How can a small protein grip a helical surface on which aromatic and aliphatic side chains lie among charged ones? Covering nonpolar groups is usually rewarded, but taking water away from a charge has a cost. That is the problem posed by our target, a tetratricopeptide repeat protein from Gammaproteobacteria.

The target sequence, possibly a single domain of the protein: MRTRINEAILLRKRGSHKESRQLLRTVLANSFYAASAHLNIAWSYDNEGKEQQAIEHYRLALKGPLSPNERFDALFGLASTYRSLGCYEDALDYFQQTITEFPSNLETQPFYAMCLYPFNLKMQVSISENYP

The starting minibinder: MTTEELLKELEKYGKEAENLVKELVKAKKEPDKSKETKEKIKELKKEIREVKEKIDKTIDILINGMPDLSDRERKELRGAKKEFAEIFAEVLE

Computed backbone of the complex, before any changes:
């Protein structure tokens, strides 16, 4: 099962997204690996810009057993995908959850800031446009 | 500089941009702009152009020069760069 997931990662990295997901779906019946398979399906959809499908699979991954690194990747990825959709409040919530669960990872804070500052700036510019 | 140090610098520049745009929006709202306010707007736009260059350069160094960033982190930095550029284009009109 881990070998299939590793092969699917290689397929995704070379742009073979449908083939990657087909291989990952063969893993979903195994409850021990299903969460990791969902995480990698989500990444594949993200790389194709299919954010809604990616979100669905990130959420399924987070319901099952993930290694700490995989859980970090799922939370960070979910936040990033919400930001890409313009769902900034959801994105900020998941970046904050990533910081809360992984406080020793100091690199997450700058990514939270890179979501927060453009969001705040967009609100400032929008308010200016609404005044005469 | 390390990846961590560059990310901290980027966070600083993002905060600086937020403060400068807030000041610019405030100055633009004055109903009868004095000569001093018009000069302040001009200076703020100059400072915003400077911080934009720092943001762009720092992101480019991170994406292209730092091998320890993940693919997801690189995607986030590209997204942030694009969003800052769109905002700065609007406020510098």
């Amino acid at each position: 099962m881990r070998t299939r997931i590793n092969e699917a990662i290689l397929l995704r990295k070379r742009g073979s997204h449908k083939e990657s997901r087909q291989l990952l779906r063969t893993v979903l019946a195994n409850s021990f690996y299903a969460a990791s398979a969902h995480l990698n399906i989500a990444w594949s959809y993200d790389n194709e810009g299919k954010e809604q499908q990616a979100i669905e699979h990130y959420r399924l991954a987070l319901k099952g057993p993930l290694s700490p690194n995989e859980r970090f990747d799922a939370l960070f990825g979910l936040a990033s995908t919400y930001r890409s959709l313009g769902c900034y409040e959801d994105a900020l919530d998941y970046f904050q959850q990533t910081i809360t669960e992984f406080p020793s990872n100091l690199e997450t804070q700058p990514f939270y800031a890179m979501c927060l500052y453009p969001f705040n700036l967009k609100m400032q510019v929008s308010i200016s446009e609404n005044y005469p | 500089m390390t990846t961590e140090e560059l990310l901290k610098e980027l966070e600083k520049y993002g905060k600086e941009a937020e403060n400068l745009v807030k000041e610019l929006v405030k100055a633009k709202k004055e109903p009868d702009k004095s000569k001093e306010t018009k000069e302040k707007i001009k200076e703020l736009k100059k400072e915003i152009r400077e911080v934009k260059e720092k943001i762009d350069k720092t992101i480019d160094i991170l994406i292209n020069g730092m091998p320890d960033l993940s693919d997801r982190e690189r995607k986030e930095l590209r997204g942030a760069k694009k969003e800052f550029a769109e905002i700065f284009a609007e406020v510098l009109e």

Every structure and binding effect here is computed, reflecting a model's judgment of the interface rather than a measurement. The binder meets the target mainly through its first and third helices. Each mutant is made from, and compared with, the best binder so far, which we call the reference.

What happens if we change Arg72 to Phe and Glu76 to Pro, both in the binder's third helix? Arg72 lies against target Phe76, forms a salt bridge with Asp46 and hydrogen-bonds to Tyr58. Glu76 pairs with target Arg83, hydrogen-bonds to Ser80 and touches Phe111.

Prediction: The mutant is strongly disfavored by the calculation, which finds no reliable bound arrangement. Proline may disturb the helix while removing a salt bridge, though this pair cannot separate the two substitutions.

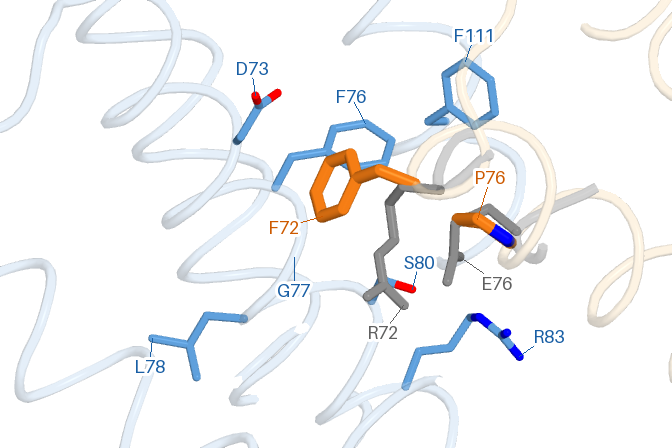
Arg72 to Phe and Glu76 to Pro are overlaid on the reference pose near target Phe76, Ser80 and Arg83, with old side chains gray, new ones orange and target residues blue. Dashes in these pictures mark polar contacts in a single prediction; the description keeps to bonds found in a majority of the models.

What about Lys15 to Val, in the first helix, where the lysine rests against target Tyr117?

Prediction: It underperforms badly in silico. Valine still touches Tyr117, so the contacts offer no explanation, although its branching next to the backbone may suit the helix poorly.

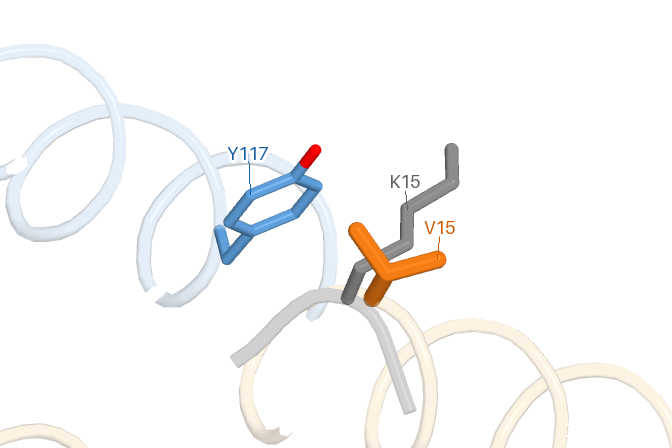
Lys15 to Val is shown beside target Tyr117.

Suppose we combine Arg72 to Phe with Glu83 to Asp? Arg72 engages target Asp46, Tyr58 and Phe76. Farther along the third helix, Glu83 pairs with target Arg83, hydrogen-bonds to Tyr88 and touches Pro118.

Prediction: This mutant is predicted to bind more tightly and becomes the reference. Phe72 gives up arginine's polar bonds and settles against target Trp43, Phe76 and Gly77, while Asp83 keeps the partners glutamate had. Binder Lys75 also gains a hydrogen bond to target Ser80. A ring plausibly suits this aromatic patch, but either substitution could supply the gain.

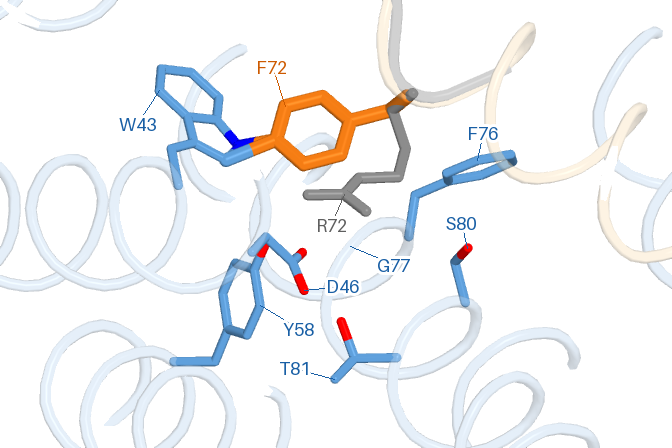
Arg72 to Phe is shown among target Trp43, Asp46, Tyr58, Phe76 and Gly77.

How do Val21 to Ala and Glu90 to His fare together? Val21, in the first helix, touches target Leu121, and Glu90, near the end of the third, touches target Val125.

Prediction: They are about level with the reference by the score and are not kept. Both contacts survive, and His90 adds a hydrogen bond to target Glu129. These positions may be tolerant, or the effects may cancel.

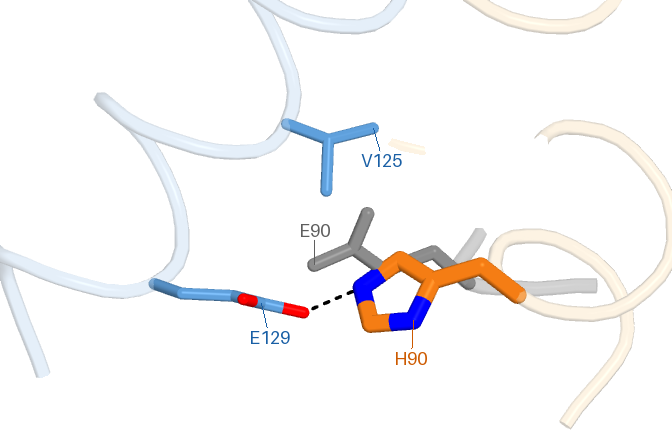
Glu90 to His is shown with target Val125 and Glu129.

Binder Glu11, in the first helix, lies against target Pro110 and Ala113. What would you expect from Glu11 to Leu?

Prediction: The mutant is far inferior by the score. Leucine touches the same two residues, while elsewhere binder Leu7 loses target Glu107 and binder Lys75 loses its bond to target Ser80. The local contacts do not explain the drop, but the position may prefer a long side chain with a water-loving tip.

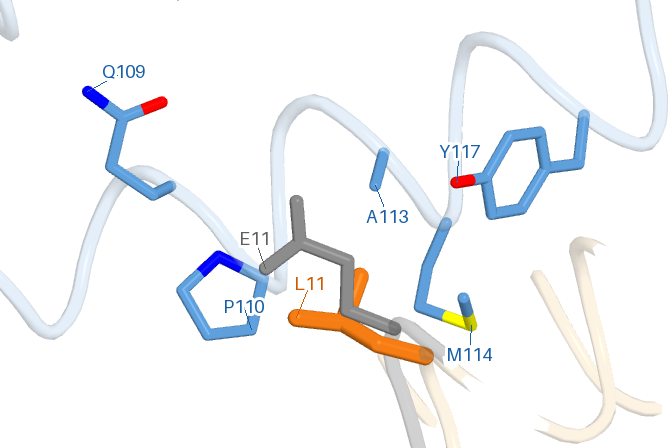
Glu11 to Leu is shown near target Pro110 and Ala113.

What does Asp83 to Gln do? The aspartate forms a salt bridge with target Arg83, hydrogen-bonds to Tyr88 and contacts Pro118.

Prediction: The mutant is expected to bind much more weakly. Glutamine remains against Tyr88 and Pro118 but makes neither polar bond. Since both aspartate and glutamate make them, the carboxylate is probably what matters.

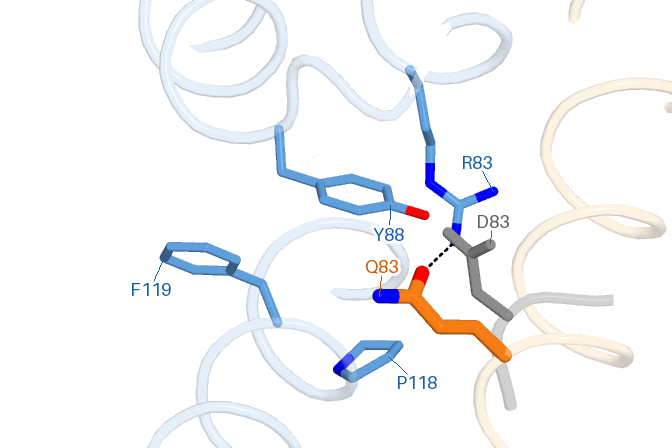
Asp83 to Gln is shown with target Arg83, Tyr88 and Pro118.

At the end of the binder's third helix, Val91 only grazes target Val125. How does Val91 to Ile compare?

Prediction: It underperforms in silico. Isoleucine makes fuller contact with Val125, and binder Val25 reaches target Gln124. The contacts leave the decline unexplained, a reminder that touching more of the target need not improve a design.

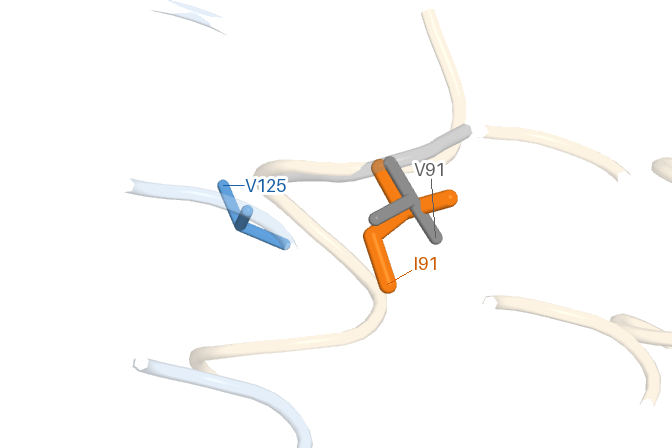
Val91 to Ile is shown beside target Val125.

What if Asp83 to Ile comes with Ile87 to Tyr? Asp83 bonds to target Arg83 and Tyr88, while Ile87, a helical turn away, sits against target Leu121 and Lys122.

Prediction: The pair is heavily disfavored by the calculation, and no trustworthy complex emerges. Losing the carboxylate could be responsible, as could crowding by the larger tyrosine.

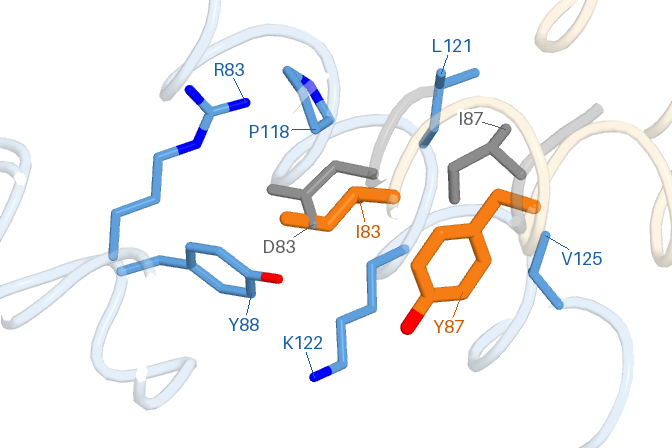
Asp83 to Ile and Ile87 to Tyr are shown near target Arg83, Tyr88, Leu121 and Lys122.

Early in the binder's first helix, Glu4 makes only glancing contact with target Leu106 and Glu107. What follows from Glu4 to Leu?

Prediction: The mutant outperforms the reference in silico and replaces it. Leu4 rests against both target residues, and binder Asp83 gains contact with target Lys122. The likely benefit is a nonpolar partner for Leu106, along with the removal of a negative charge near Glu107.

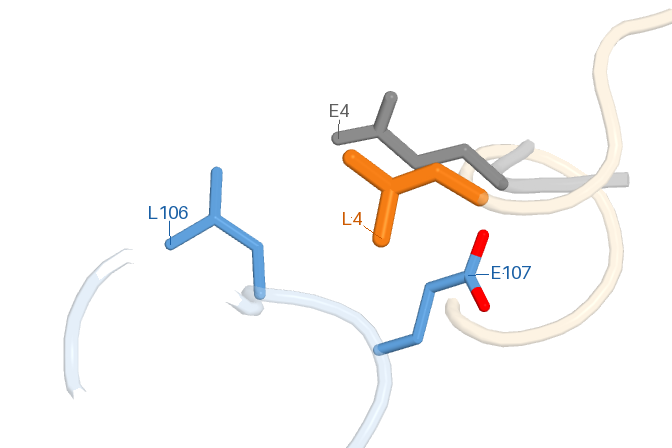
Glu4 to Leu is shown with target Leu106 and Glu107.

How does the interface respond to Glu76 to Gln? The glutamate lies among target Phe76, Phe95 and Phe111, hydrogen-bonding to Ser80 and pairing with Arg83.

Prediction: The mutant is inferior by the score. Glutamine hydrogen-bonds to target Ser84 and the backbone of Ser80, but loses the salt bridge and the contacts with Phe76 and Phe95. The two side chains are nearly the same size, which points to charge as the cause.

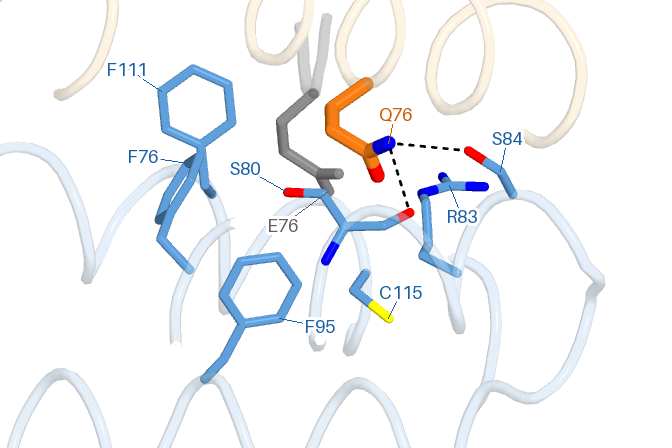
Glu76 to Gln is shown among target Ser80, Arg83, Ser84 and Phe111.

Binder Phe72 now contacts target Trp43, Tyr58, Asp73, Phe76 and Gly77. What is the effect of adding a hydroxyl, with Phe72 to Tyr?

Prediction: The substitution is favored by the calculation and joins the reference. Tyrosine keeps the same neighbors, while binder Asp71 reaches target Trp43 and binder Lys75 forms a salt bridge with target Asp46. No hydrogen bond appears for the hydroxyl itself, so the gain may come from a subtle reseating of this stretch of helix.

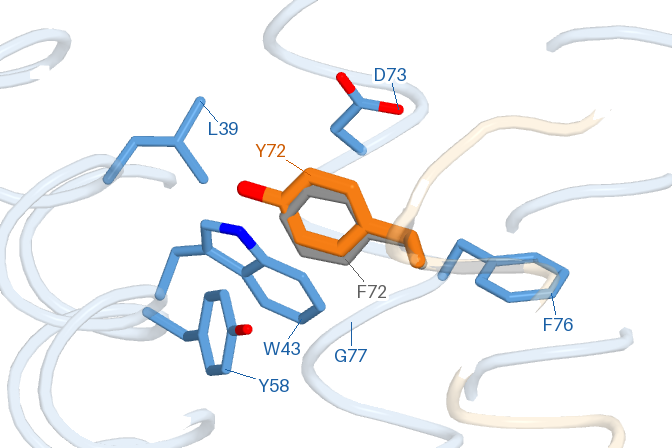
Phe72 to Tyr is shown among target Trp43, Tyr58, Asp73, Phe76 and Gly77.

And Glu76 to His? Recall that this glutamate bonds to target Ser80 and Arg83 amid the rings of Phe76, Phe95 and Phe111.

Prediction: This mutant is predicted to bind far more weakly. Histidine hydrogen-bonds to Arg83 and the backbone of Phe111, but the salt bridge and the Ser80 bond disappear, and binder Tyr72 loses target Tyr58 and Gly77. As with glutamine, new hydrogen bonds seem a poor exchange for a charge pair.

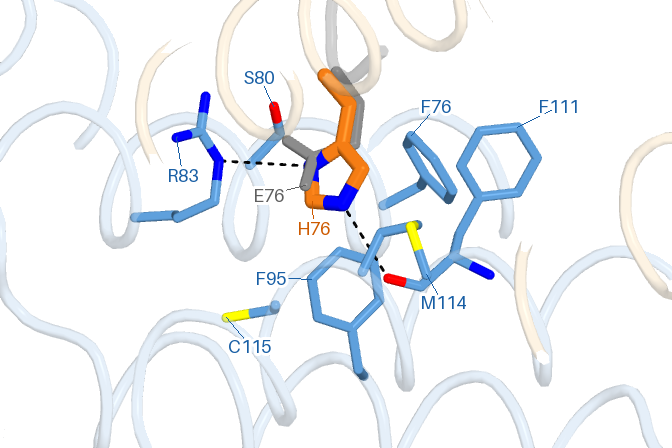
Glu76 to His is shown with target Ser80, Arg83, Phe95 and Phe111.

Where do Leu7 to Phe and Glu73 to Pro take us? Leu7, in the first helix, touches target Glu107, Pro110 and Phe111. Glu73, in the third, touches target Phe76 and Phe111 and sits near the like charge of Glu107.

Prediction: The mutant underperforms by a wide margin in silico. Phe7 keeps Pro110 and Phe111, Pro73 keeps only Phe111, and binder Leu4 and Glu11 also lose contacts. Helix distortion by proline or the extra bulk at position 7 may outweigh any relief from repulsion.

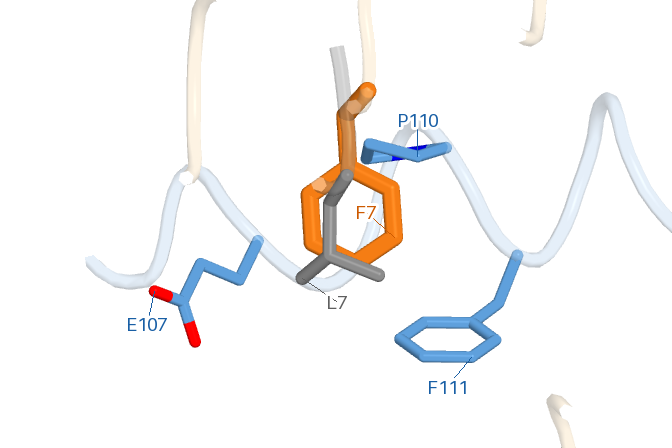
Leu7 to Phe is shown beside target Glu107, Pro110 and Phe111.

What if a positive charge returns, with Tyr72 to Lys? The tyrosine lies against target Trp43, Tyr58, Asp73, Phe76 and Gly77.

Prediction: Lysine is disfavored by the calculation. It touches Trp43 and Phe76 and recovers the original arginine's bonds to target Asp46 and Tyr58, but no longer meets Asp73 or Gly77. The patch appears to value a ring's broad contact above those polar bonds.

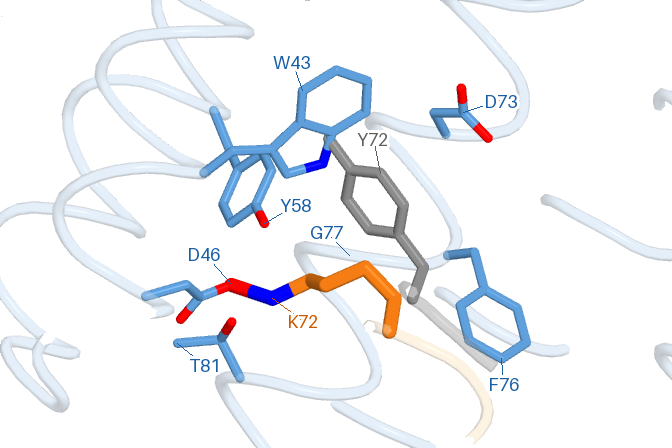
Tyr72 to Lys is shown with target Trp43, Asp46, Tyr58 and Phe76.

Back in the first helix, binder Glu11 still rests against target Pro110 and Ala113. What comes of reversing its charge, with Glu11 to Lys?

Prediction: The mutant roughly matches the reference in silico, and the glutamate stays. Lysine touches the same two residues. Taken with the leucine result, this suggests that a long side chain with a charged tip suits the position, whichever sign it carries.

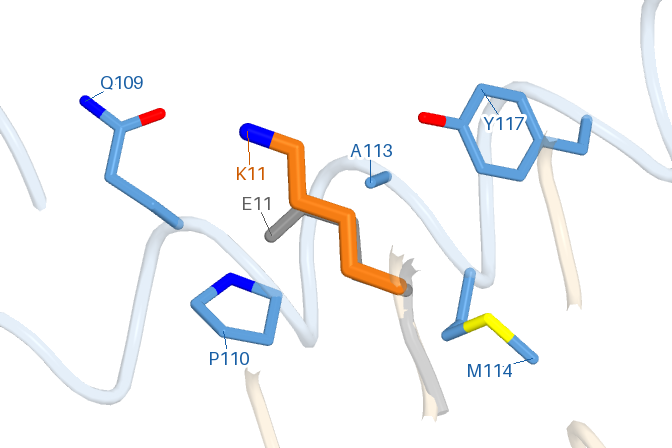
Glu11 to Lys is shown near target Pro110 and Ala113.

How about two nonpolar replacements, Tyr72 to Val and Lys75 to Leu? Tyr72 occupies the target's aromatic patch of Trp43, Tyr58 and Phe76. Lys75, also in the third helix, touches target Trp43, pairs with Asp46 and hydrogen-bonds to Ser80, though it lies near positively charged Arg83.

Prediction: The pair is inferior by the score. Val72 reaches only target Phe76, and Leu75 only target Asp46, with no salt bridge. Nonpolar character alone seems insufficient, though we cannot divide the loss between ring and charge.

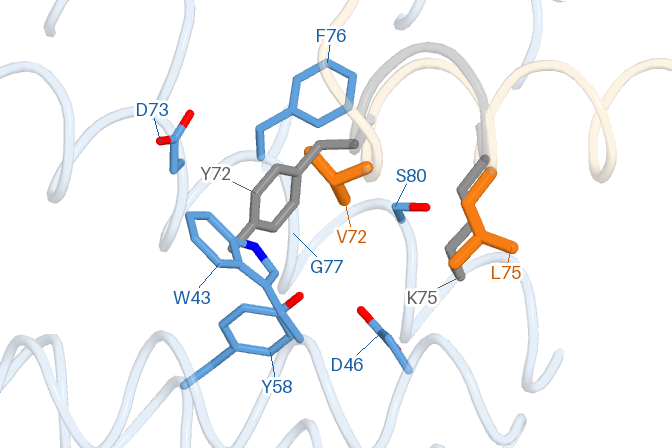
Tyr72 to Val and Lys75 to Leu are shown among target Trp43, Asp46, Tyr58, Phe76 and Ser80.

Binder Val25, in the first helix, just brushes target Gln124 and Ser128. What does Val25 to Leu do?

Prediction: The calculation finds little difference, and the reference stands. Leucine settles against target Gln124 and Val125, and binder Asp83 regains contact with target Lys122. Extra contact at this edge of the interface seems to count for little.

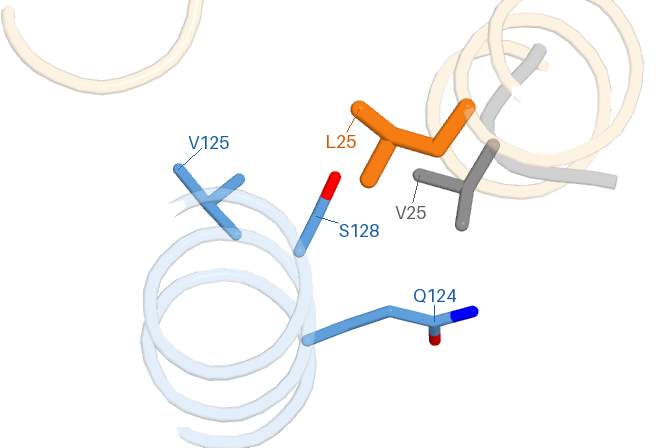
Val25 to Leu is shown with target Gln124, Val125 and Ser128.

The best design overall is therefore the reference established by Phe72 to Tyr. It differs from the start by Glu4 to Leu, Arg72 to Tyr and Glu83 to Asp. It is far superior to the starting binder by the score, and its interface is predicted with confidence.

Its sequence: MTTLELLKELEKYGKEAENLVKELVKAKKEPDKSKETKEKIKELKKEIREVKEKIDKTIDILINGMPDLSDYERKELRGAKKDFAEIFAEVLE

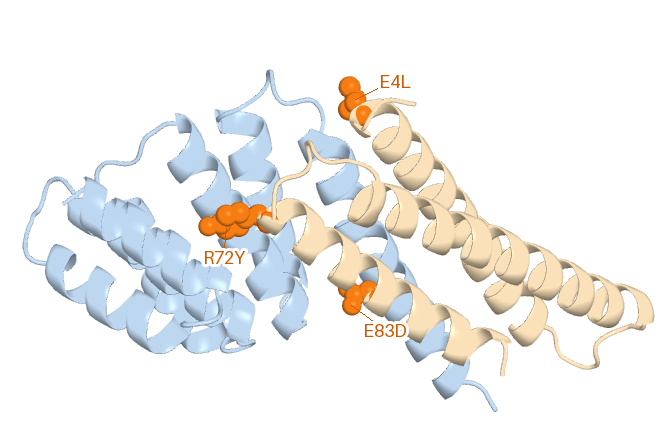
The whole final complex is shown with the target pale blue, the binder pale orange and the side chains that differ from the start as orange spheres.

So what does this target want from a binder? In the third helix, the predictions favor an aromatic ring at position 72, with tyrosine the best of those tried, lying against target Trp43, Tyr58, Phe76 and Gly77. They also favor carboxylates at binder positions 76 and 83, both paired with target Arg83 and hydrogen-bonded to Ser80 and Tyr88, respectively. Binder Lys75 pairs with target Asp46, while binder Phe84 and Ile87 cover the surface around target Pro118, though none of these three is tested alone.

In the first helix, the predictions favor leucine at position 4 beside target Leu106, a long charged side chain at position 11, and lysine over valine at position 15 against target Tyr117. They argue against neutralizing either partner of target Arg83, and probably against proline within the third helix, although each proline comes with a second substitution. Added bulk near target Val125 brings no computed benefit from binder position 25 and a penalty from position 91.